# Nanobody substitutions at the interface with a Dyella DUF7009 family protein

Target, a DUF7009 family protein from Dyella (possibly one domain of it): MRVQLEGQSLRLRIDENELARLLEGGSADNRTSLPDGHVEMQQVSLSPRIEWRRESTVLHISLPESEVRALSERLPTRDGLQFSLSTPSGETLQIMFDVDVRDSARKRLHKSSGGDVS

Starting nanobody (VHH): QVQLVESGGGLVQPGGSLRLSCAASGFHFYLGAMTWVRQAPGKGPEWIATITGGGKAQKADSTKGRFTISRDNAKNTLYLQMTSLKPEDTALYYCARVVYLDEDYIDIDYRGPGTQVTVSS

Here is the predicted structure of the unmutated complex.
Amino acid sequence: MRVQLEGQSLRLRIDENELARLLEGGSADNRTSLPDGHVEMQQVSLSPRIEWRRESTVLHISLPESEVRALSERLPTRDGLQFSLSTPSGETLQIMFDVDVRDSARKRLHKSSGGDVS
Amino acid sequence: QVQLVESGGGLVQPGGSLRLSCAASGFHFYLGAMTWVRQAPGKGPEWIATITGGGKAQKADSTKGRFTISRDNAKNTLYLQMTSLKPEDTALYYCARVVYLDEDYIDIDYRGPGTQVTVSS
Repeated sequence: MRVQLEGQSLRLRIDENELARLLEGGSADNRTSLPDGHVEMQQVSLSPRIEWRRESTVLHISLPESEVRALSERLPTRDGLQFSLSTPSGETLQIMFDVDVRDSARKRLHKSSGGDVS
Repeated sequence: QVQLVESGGGLVQPGGSLRLSCAASGFHFYLGAMTWVRQAPGKGPEWIATITGGGKAQKADSTKGRFTISRDNAKNTLYLQMTSLKPEDTALYYCARVVYLDEDYIDIDYRGPGTQVTVSS
């Protein structure tokens, strides 16, 4: 899993294998060993509703299973899932979740005419 | 390794029917959109139909009402049901995995070797 944090935006990006694992009741993980000896971990799993829990060095994020399953049924898509969580200070954290399409050699076809456009 | 293998092609008379199959392996088939494409000799590839992992289909106007795309996610198999076949349907038919889709374009990354459909009296 790729985790990007920029200000009040958190982006979670997974591949198809990680998506399959989530849909099977598993998790998608990110682990970073730091030079001071600490380990930072993020773990994404599915639940009935969005949840945020920090437990020691592990950040647990639960995403709504119904929304993740619906996303999986319409792949490929440019649209991910978006969630807004309030902070105690009154700020909002934006959580973005998407499925990364594999970067491979590809051929483009036009739907309205027979032919390769790329 | 991603593999796509088509079957069910052959010689058929005009007005006949065929069902093409595409056996998929090496990826999470149920998560990916799939497409059928045909290529006649001396012509460019022609998009036929696309189906999402959830089963939502789109069809080209040229074969609309005669060809039906479907899938069985439990069997990792894509289908194309063809009816009222015409000589102009003669082509190599192949299945492909979709990696980008919008209203005008479709991008594919893997295709099968194809199955020949020949419609002749």

The site on the target comprised a helical patch from E16 to L23, a helix and loop from S72 to R78, and a basic segment from V101 to S112, in which K107 to H110 formed a strand. In the starting design, CDR1 lay against the helical patch and CDR2 met target E73. CDR3 paired with the strand through backbone hydrogen bonds, while framework residues covered target L109 and K111.

All structures and binding outcomes described here were predicted by computation rather than measured. Residues were numbered sequentially along each chain, without an antibody numbering scheme. Each candidate was made from, and compared with, the best design up to that point, termed the reference. All substitutions were in the nanobody.

## CDR3 along the basic strand

Candidate 1, Y105Q + D107Q, was expected to enhance affinity and became the reference. Nanobody Y105 had rested against target R108, H110 and V117, whereas Q105 concentrated on R108, packing against it and forming a hydrogen bond. At position 107, the salt bridges to target R106 and R108 gave way to a hydrogen bond to R106, with packing against both retained. Glutamine can accept a hydrogen bond from arginine while lying along its side chain, but this comparison alone could not apportion the gain between the substitutions.

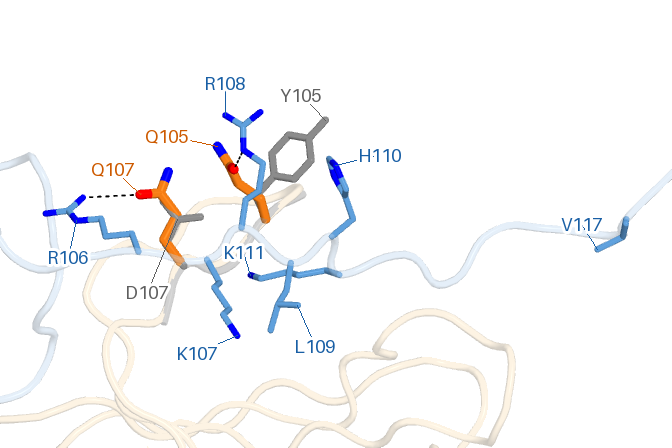
Y105Q + D107Q beside target R106 to K111 and V117, with old side chains in gray, new ones in orange and target residues in blue. These views use one predicted model apiece and draw its polar contacts as dashes; the description keeps to bonds found in a majority of the models.

Candidate 2 restored tyrosine with Q105Y and was expected to reduce affinity. The ring lay against target R108 and H110, but the hydrogen bond to R108 was lost. Because Q107 remained, the comparison isolated a preference for glutamine at position 105, suggesting that a polar partner for the arginine was worth more than broader aromatic contact.

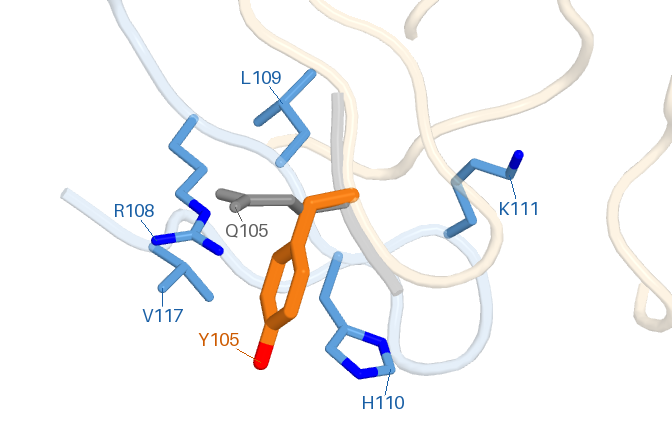
Q105Y with target R108 to K111 and V117.

## The helix and loop around target L75

In candidate 3, T52Y was expected to enhance affinity, and it was carried forward in the new reference. The threonine in CDR2 had formed a hydrogen bond to the backbone of target E73. Tyrosine instead settled against target R74 and L75, while nanobody Q107 lost its packing with target R108. An aromatic ring can cover both a leucine and the aliphatic part of an arginine, and this added surface plausibly outweighed the lost hydrogen bond.

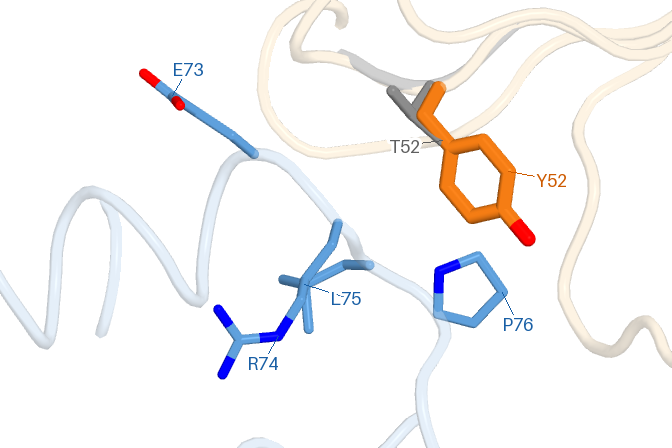
T52Y with target E73, R74, L75 and P76.

Candidate 4, Y100G, was expected to leave affinity about the same and was not retained. Although nanobody Y100 had contacted target R78 in the starting design, in the reference it only grazed target P76 and R106. Glycine kept a marginal contact with P76, and nanobody Q105 ceased to pack against target R108. The tolerance for removing an entire ring implied that this side chain contributed little.

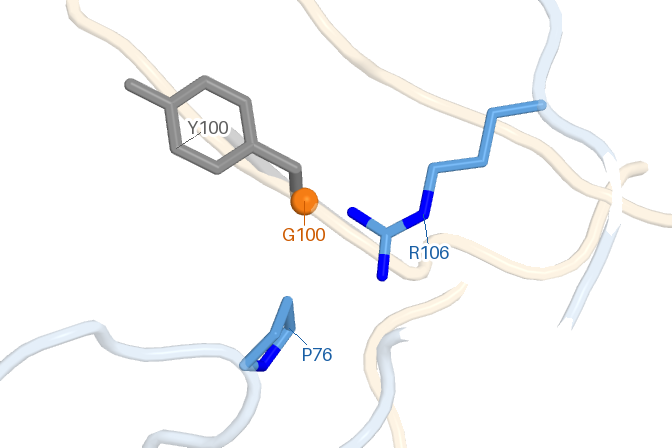
Y100G with target P76 and R106.

## The strand at target K107 and L109

No appreciable change in affinity was expected for candidate 5, I108Y, so the reference stood. Both residues formed a backbone hydrogen bond with target K107 and lay against K107 and L109. Nearby, nanobody R97 and V99 gained contact with target R102, and Q107 with target R108, while V99 lost target V101 and I106 lost its packing with target L109. Backbone pairing need not depend on a particular side chain, which may explain why the larger residue was accommodated without benefit.

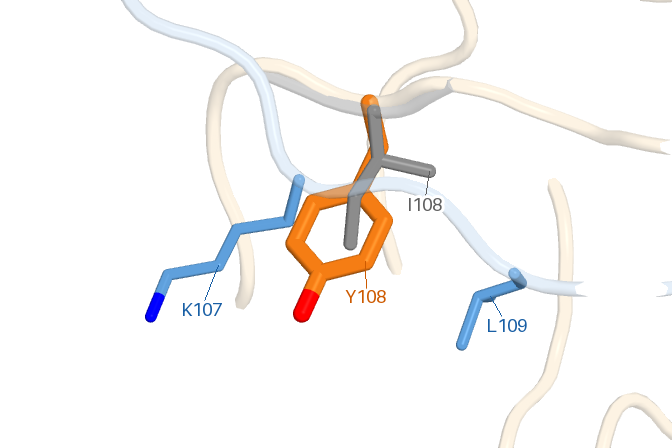
I108Y with target K107 and L109.

## CDR1 and the helical patch

Candidate 6, L31R, was expected to reduce affinity greatly. In the reference, the leucine sat against target L19 and A20, a small nonpolar surface on the helix. The variant could not be placed reliably, so its contacts were unknown. A long, charged side chain was probably a poor match for that surface, despite the nearby acidic target E16.

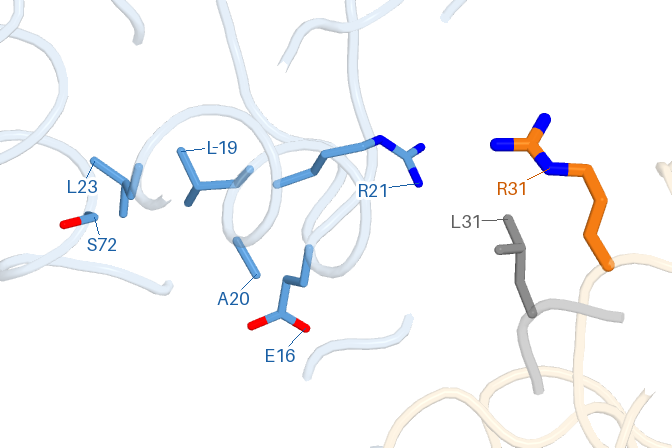
L31R with target E16, L19, A20, R21, L23 and S72.

With G32S, candidate 7 was expected to enhance affinity and became the reference. Glycine had made only glancing contact with target L75, and serine made similarly slight contact with target E16. Elsewhere, nanobody Q107 regained its packing against target R108. The local contacts did not explain the gain. Serine restricts the backbone more than glycine does, so a steadier CDR1 was one possible cause.

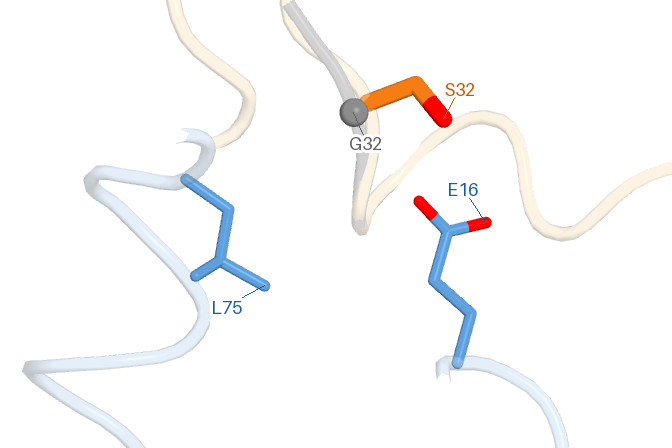
G32S with target E16 and L75.

## CDR2 and the bases of CDR1 and CDR3

Candidate 8, Y52T + V99L, was expected to reduce affinity sharply. Threonine recovered the hydrogen bond to the backbone of target E73 but gave up the ring's contact with R74 and L75. Leucine at position 99 lay against target R106, as valine had, and nanobody L101 shifted from target P76 to K111. Candidate 3 suggested that losing Y52 accounted for part of the decline, but the effect of V99L was not isolated.

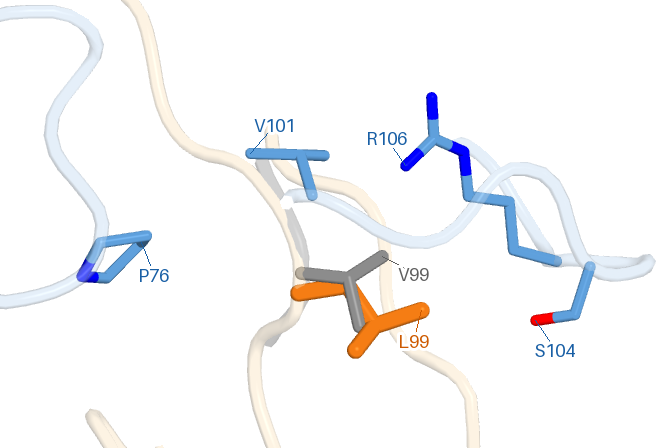
V99L with target P76, V101, S104 and R106.

A large reduction in affinity was expected from R97Q in candidate 9. Nanobody R97 had no persistent target contact in the reference, and glutamine only brushed target E16. The losses appeared farther along CDR3: L101 no longer packed against target P76, the backbone hydrogen bond from D102 to target K111 disappeared, and Q107 lost its hydrogen bond to target R106. The arginine may therefore have helped to hold the loop in shape.

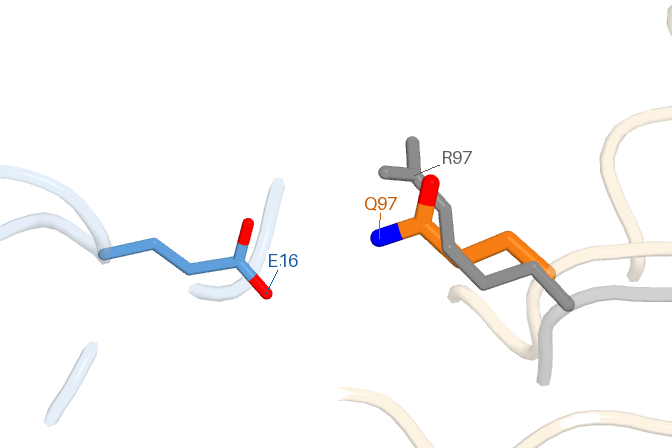
R97Q with target E16.

Candidate 10 carried G54I, which was expected to reduce affinity substantially. The glycine had formed a backbone-to-backbone hydrogen bond with target E73, and isoleucine replaced it with packing against the same residue. Glycine permits close approach and backbone angles that a β-branched residue disfavors, either of which could have been necessary for that bond.

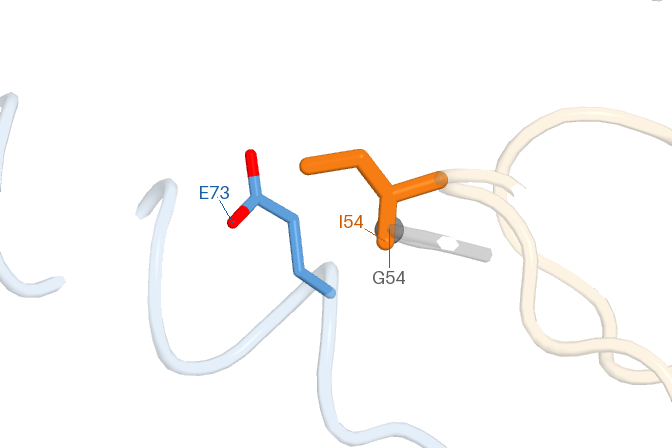
G54I with target E73.

For candidate 11, A33L, affinity was expected to fall steeply. The alanine had made only faint contact with target L75 and P76, and the leucine variant yielded no dependable binding geometry. Crowding was a plausible cause, since a lightly contacting methyl group can still occupy a space too small for a larger side chain.

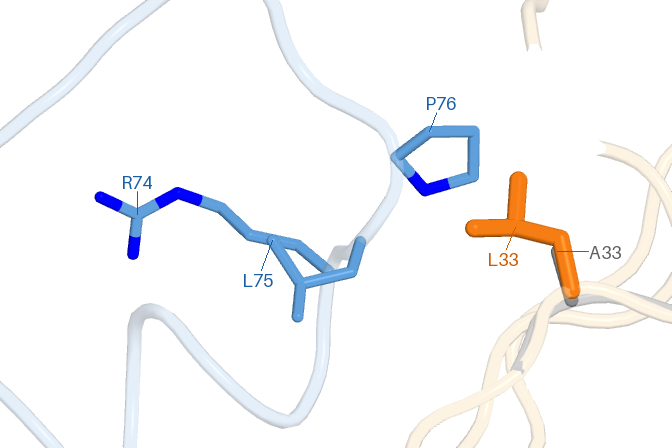
A33L, laid onto the pose of the reference, with target R74, L75 and P76.

## CDR3 and the basic segment

Candidate 12, V99E + Q107D, was expected to reduce affinity greatly. Where valine had simply rested against target R106, glutamate packed and formed salt bridges with target R102 and R106, and hydrogen bonded to the R102 backbone. Aspartate at position 107 formed a salt bridge with target R108 but lacked glutamine's contacts with R106, and nanobody Y52 lost contact with target L75. The added charge pairs thus gave a misleading picture of the outcome. The cost of removing water from the carboxylates may have exceeded their benefit, although this candidate did not separate the substitutions.

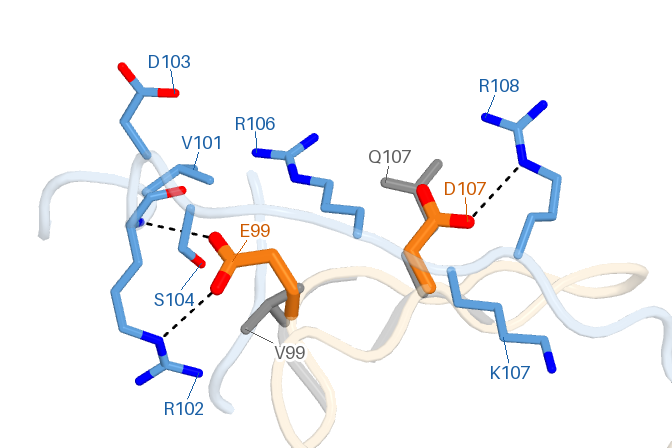
V99E + Q107D with target residues including R102, R106 and R108.

D104S, in candidate 13, was expected to have little effect on affinity and was not adopted. Serine preserved the hydrogen bonds that aspartate had made to target H110 and K111. These ran through the nanobody backbone, so the negative charge appeared dispensable even beside a basic stretch of the target.

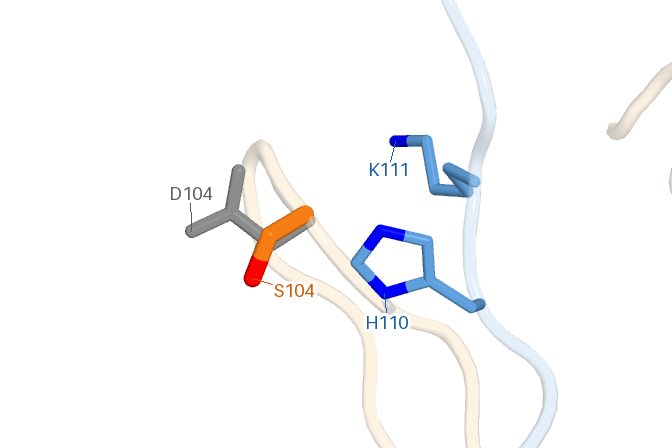
D104S with target H110 and K111.

Candidate 14, Y52T + I108L, was expected to reduce affinity. Position 52 again exchanged packing against target R74 and L75 for a hydrogen bond to the E73 backbone. Leucine at position 108 kept the backbone bond with target K107 and the contact with L109, but no longer packed against K107. Target E16 gained packing from nanobody H28, a hydrogen bond from S32 and a salt bridge from R97, yet these did not compensate. The result was consistent with a preference for Y52, while the contribution of I108L remained unresolved.

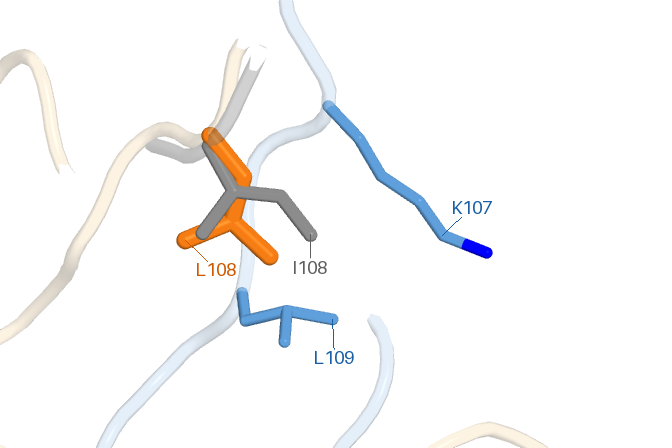
I108L with target K107 and L109.

## The target helices and the loop at target S104

Reduced affinity was expected for candidate 15, L31F. Phenylalanine retained leucine's contacts with target L19 and A20 and extended to E16 and S72, and nanobody H28 also gained contact with target E16. Across the interface, however, nanobody R111 came close to the like-charged target K107, and nanobody Q107 lost its packing with target R108. The larger ring may have shifted the binder unfavorably. Taken with L31R, this suggested that the position favored a nonpolar side chain of moderate size.

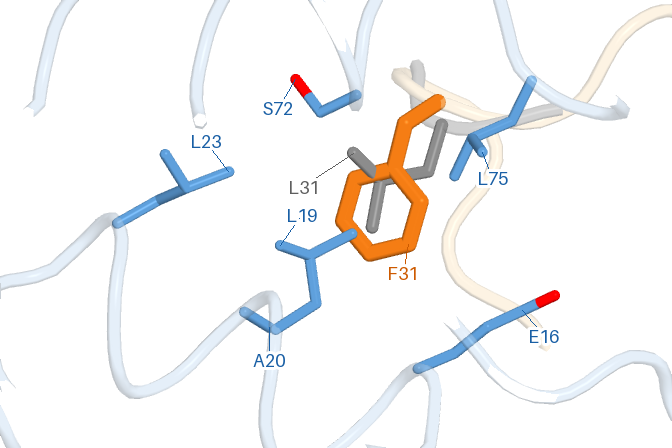
L31F with target E16, L19, A20, L23, S72 and L75.

Candidate 16, G53N + D109E, was expected to reduce affinity severely. In the reference, nanobody G53 lay just within reach of target E73, and nanobody D109 hydrogen bonded to target S104. No trustworthy arrangement of the variant complex was obtained. Asparagine could have distorted the CDR2 turn, or the longer glutamate could have overshot its partner, and the loss could not be assigned to either.

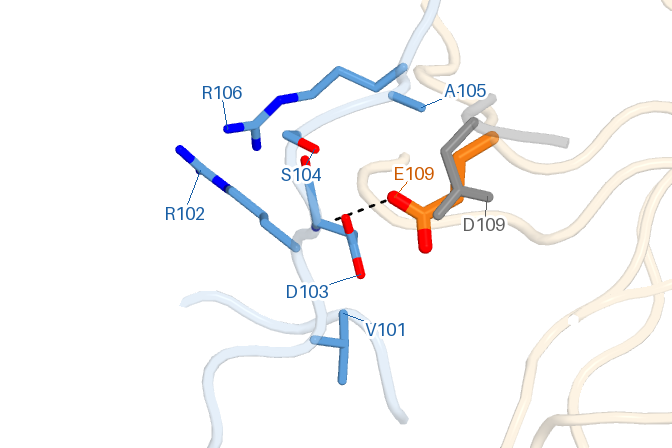
D109E with target V101 to R106, including S104.

In candidate 17, H28Q was expected to cause a large reduction in affinity. The histidine had hydrogen bonded to target N17 and rested against A20, whereas the variant's placement was too uncertain to assign contacts. Glutamine can also form hydrogen bonds, so the shape and rigidity of the imidazole ring probably mattered in addition to its polarity.

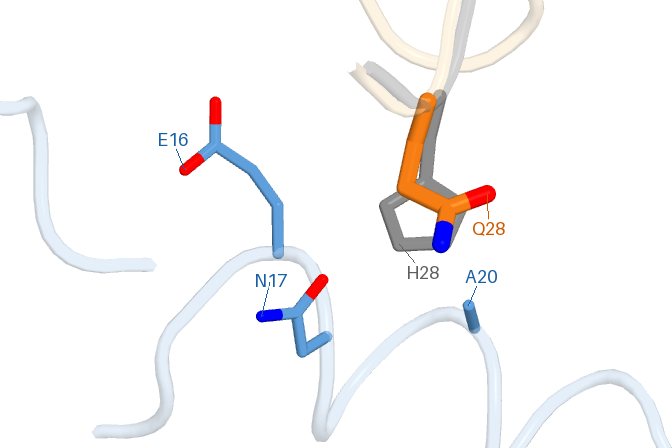
H28Q with target E16, N17 and A20.

## The target arginines R106 and R108

Candidate 18 carried Q107D alone and was expected to leave affinity essentially unchanged, so the reference kept glutamine. Aspartate maintained packing against target R106 and R108 and formed salt bridges with both, in place of glutamine's hydrogen bond to R106. Neutral and acidic partners therefore appeared about equally suitable here. By inference, Y105Q was the main source of the gain in candidate 1, and V99E, alone or in combination with D107, was the likely source of the loss in candidate 12.

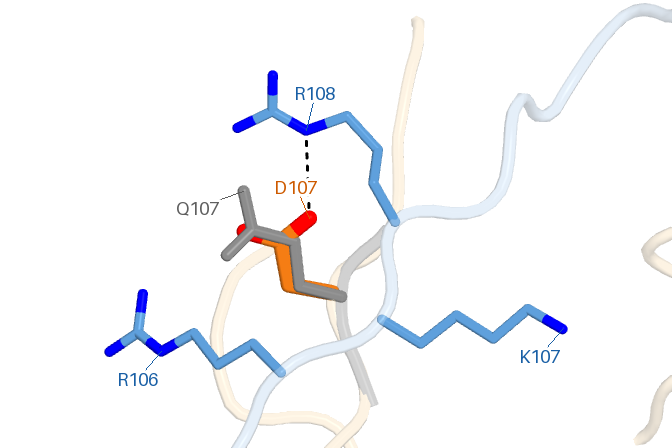
Q107D with target R106, K107 and R108.

Candidate 19, V99A + Q105Y, was expected to reduce affinity. Alanine lost valine's packing against target R106 and only skimmed target P76, V101 and R102. Tyrosine again lay against target R108 and H110 without the hydrogen bond to R108, and nanobody I108 lost contact with target L109. Because Q105Y had been unfavorable by itself in candidate 2, any additional cost of V99A was uncertain.

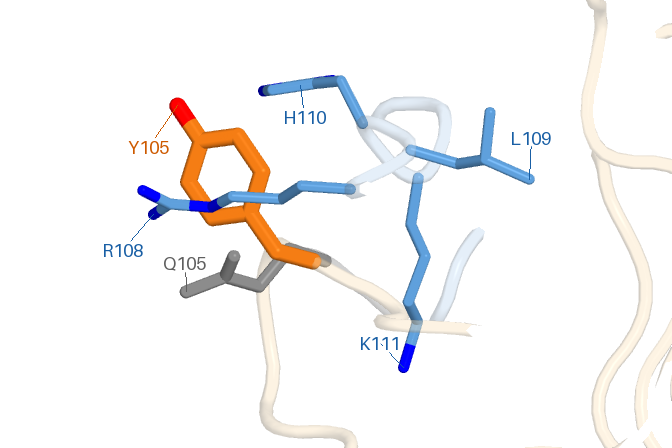
Q105Y with target R108, L109, H110 and K111.

## The interface as a whole

The best design was candidate 7, which carried G32S + T52Y + Y105Q + D107Q relative to the start. Together, these substitutions were expected to enhance affinity greatly, although the interface was modelled with only moderate confidence.

Final nanobody: QVQLVESGGGLVQPGGSLRLSCAASGFHFYLSAMTWVRQAPGKGPEWIATIYGGGKAQKADSTKGRFTISRDNAKNTLYLQMTSLKPEDTALYYCARVVYLDEDQIQIDYRGPGTQVTVSS

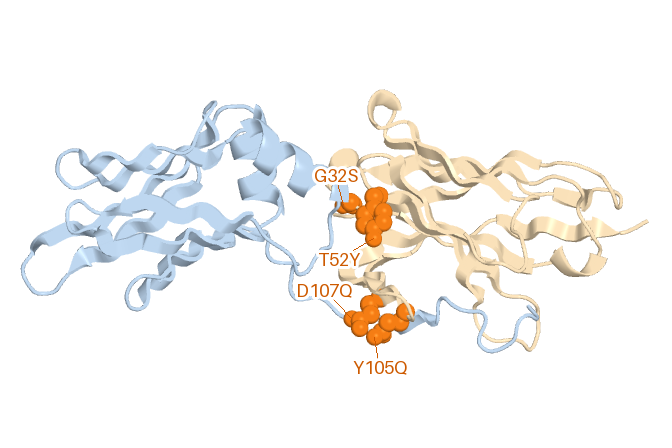
The whole final complex, with the target in pale blue, the nanobody in pale orange and the side chains that differ from the start as orange spheres.

Along the target's basic segment, the predictions favored a CDR3 held by backbone hydrogen bonds from positions 102, 104, 106 and 108. Framework V37 and P45 covered target L109, and W47 and Q58 met target K111, although none of these framework residues was varied. Glutamine was preferred to tyrosine at nanobody position 105, opposite target R108. Position 107 accepted glutamine or aspartate, position 104 aspartate or serine, and position 108 isoleucine or tyrosine, while the ring at position 100 was dispensable. Nanobody R97 was favored despite lacking steady target contact. No candidate that replaced nanobody V99 or D109 fared as well as its reference, but both were changed only alongside other substitutions.

At the helices, the predictions favored histidine at nanobody position 28 against target N17 and A20, leucine at 31 against target L19 and A20, and tyrosine at 52 over target R74 and L75. Small residues were preferred around these anchors, with serine at 32, alanine at 33 and glycine at 54. The predictions disfavored bulk at 33 or 54, arginine or phenylalanine at 31, and paired acidic residues at 99 and 107. Although much of the site was basic, added salt bridges did not by themselves bring better predicted affinity.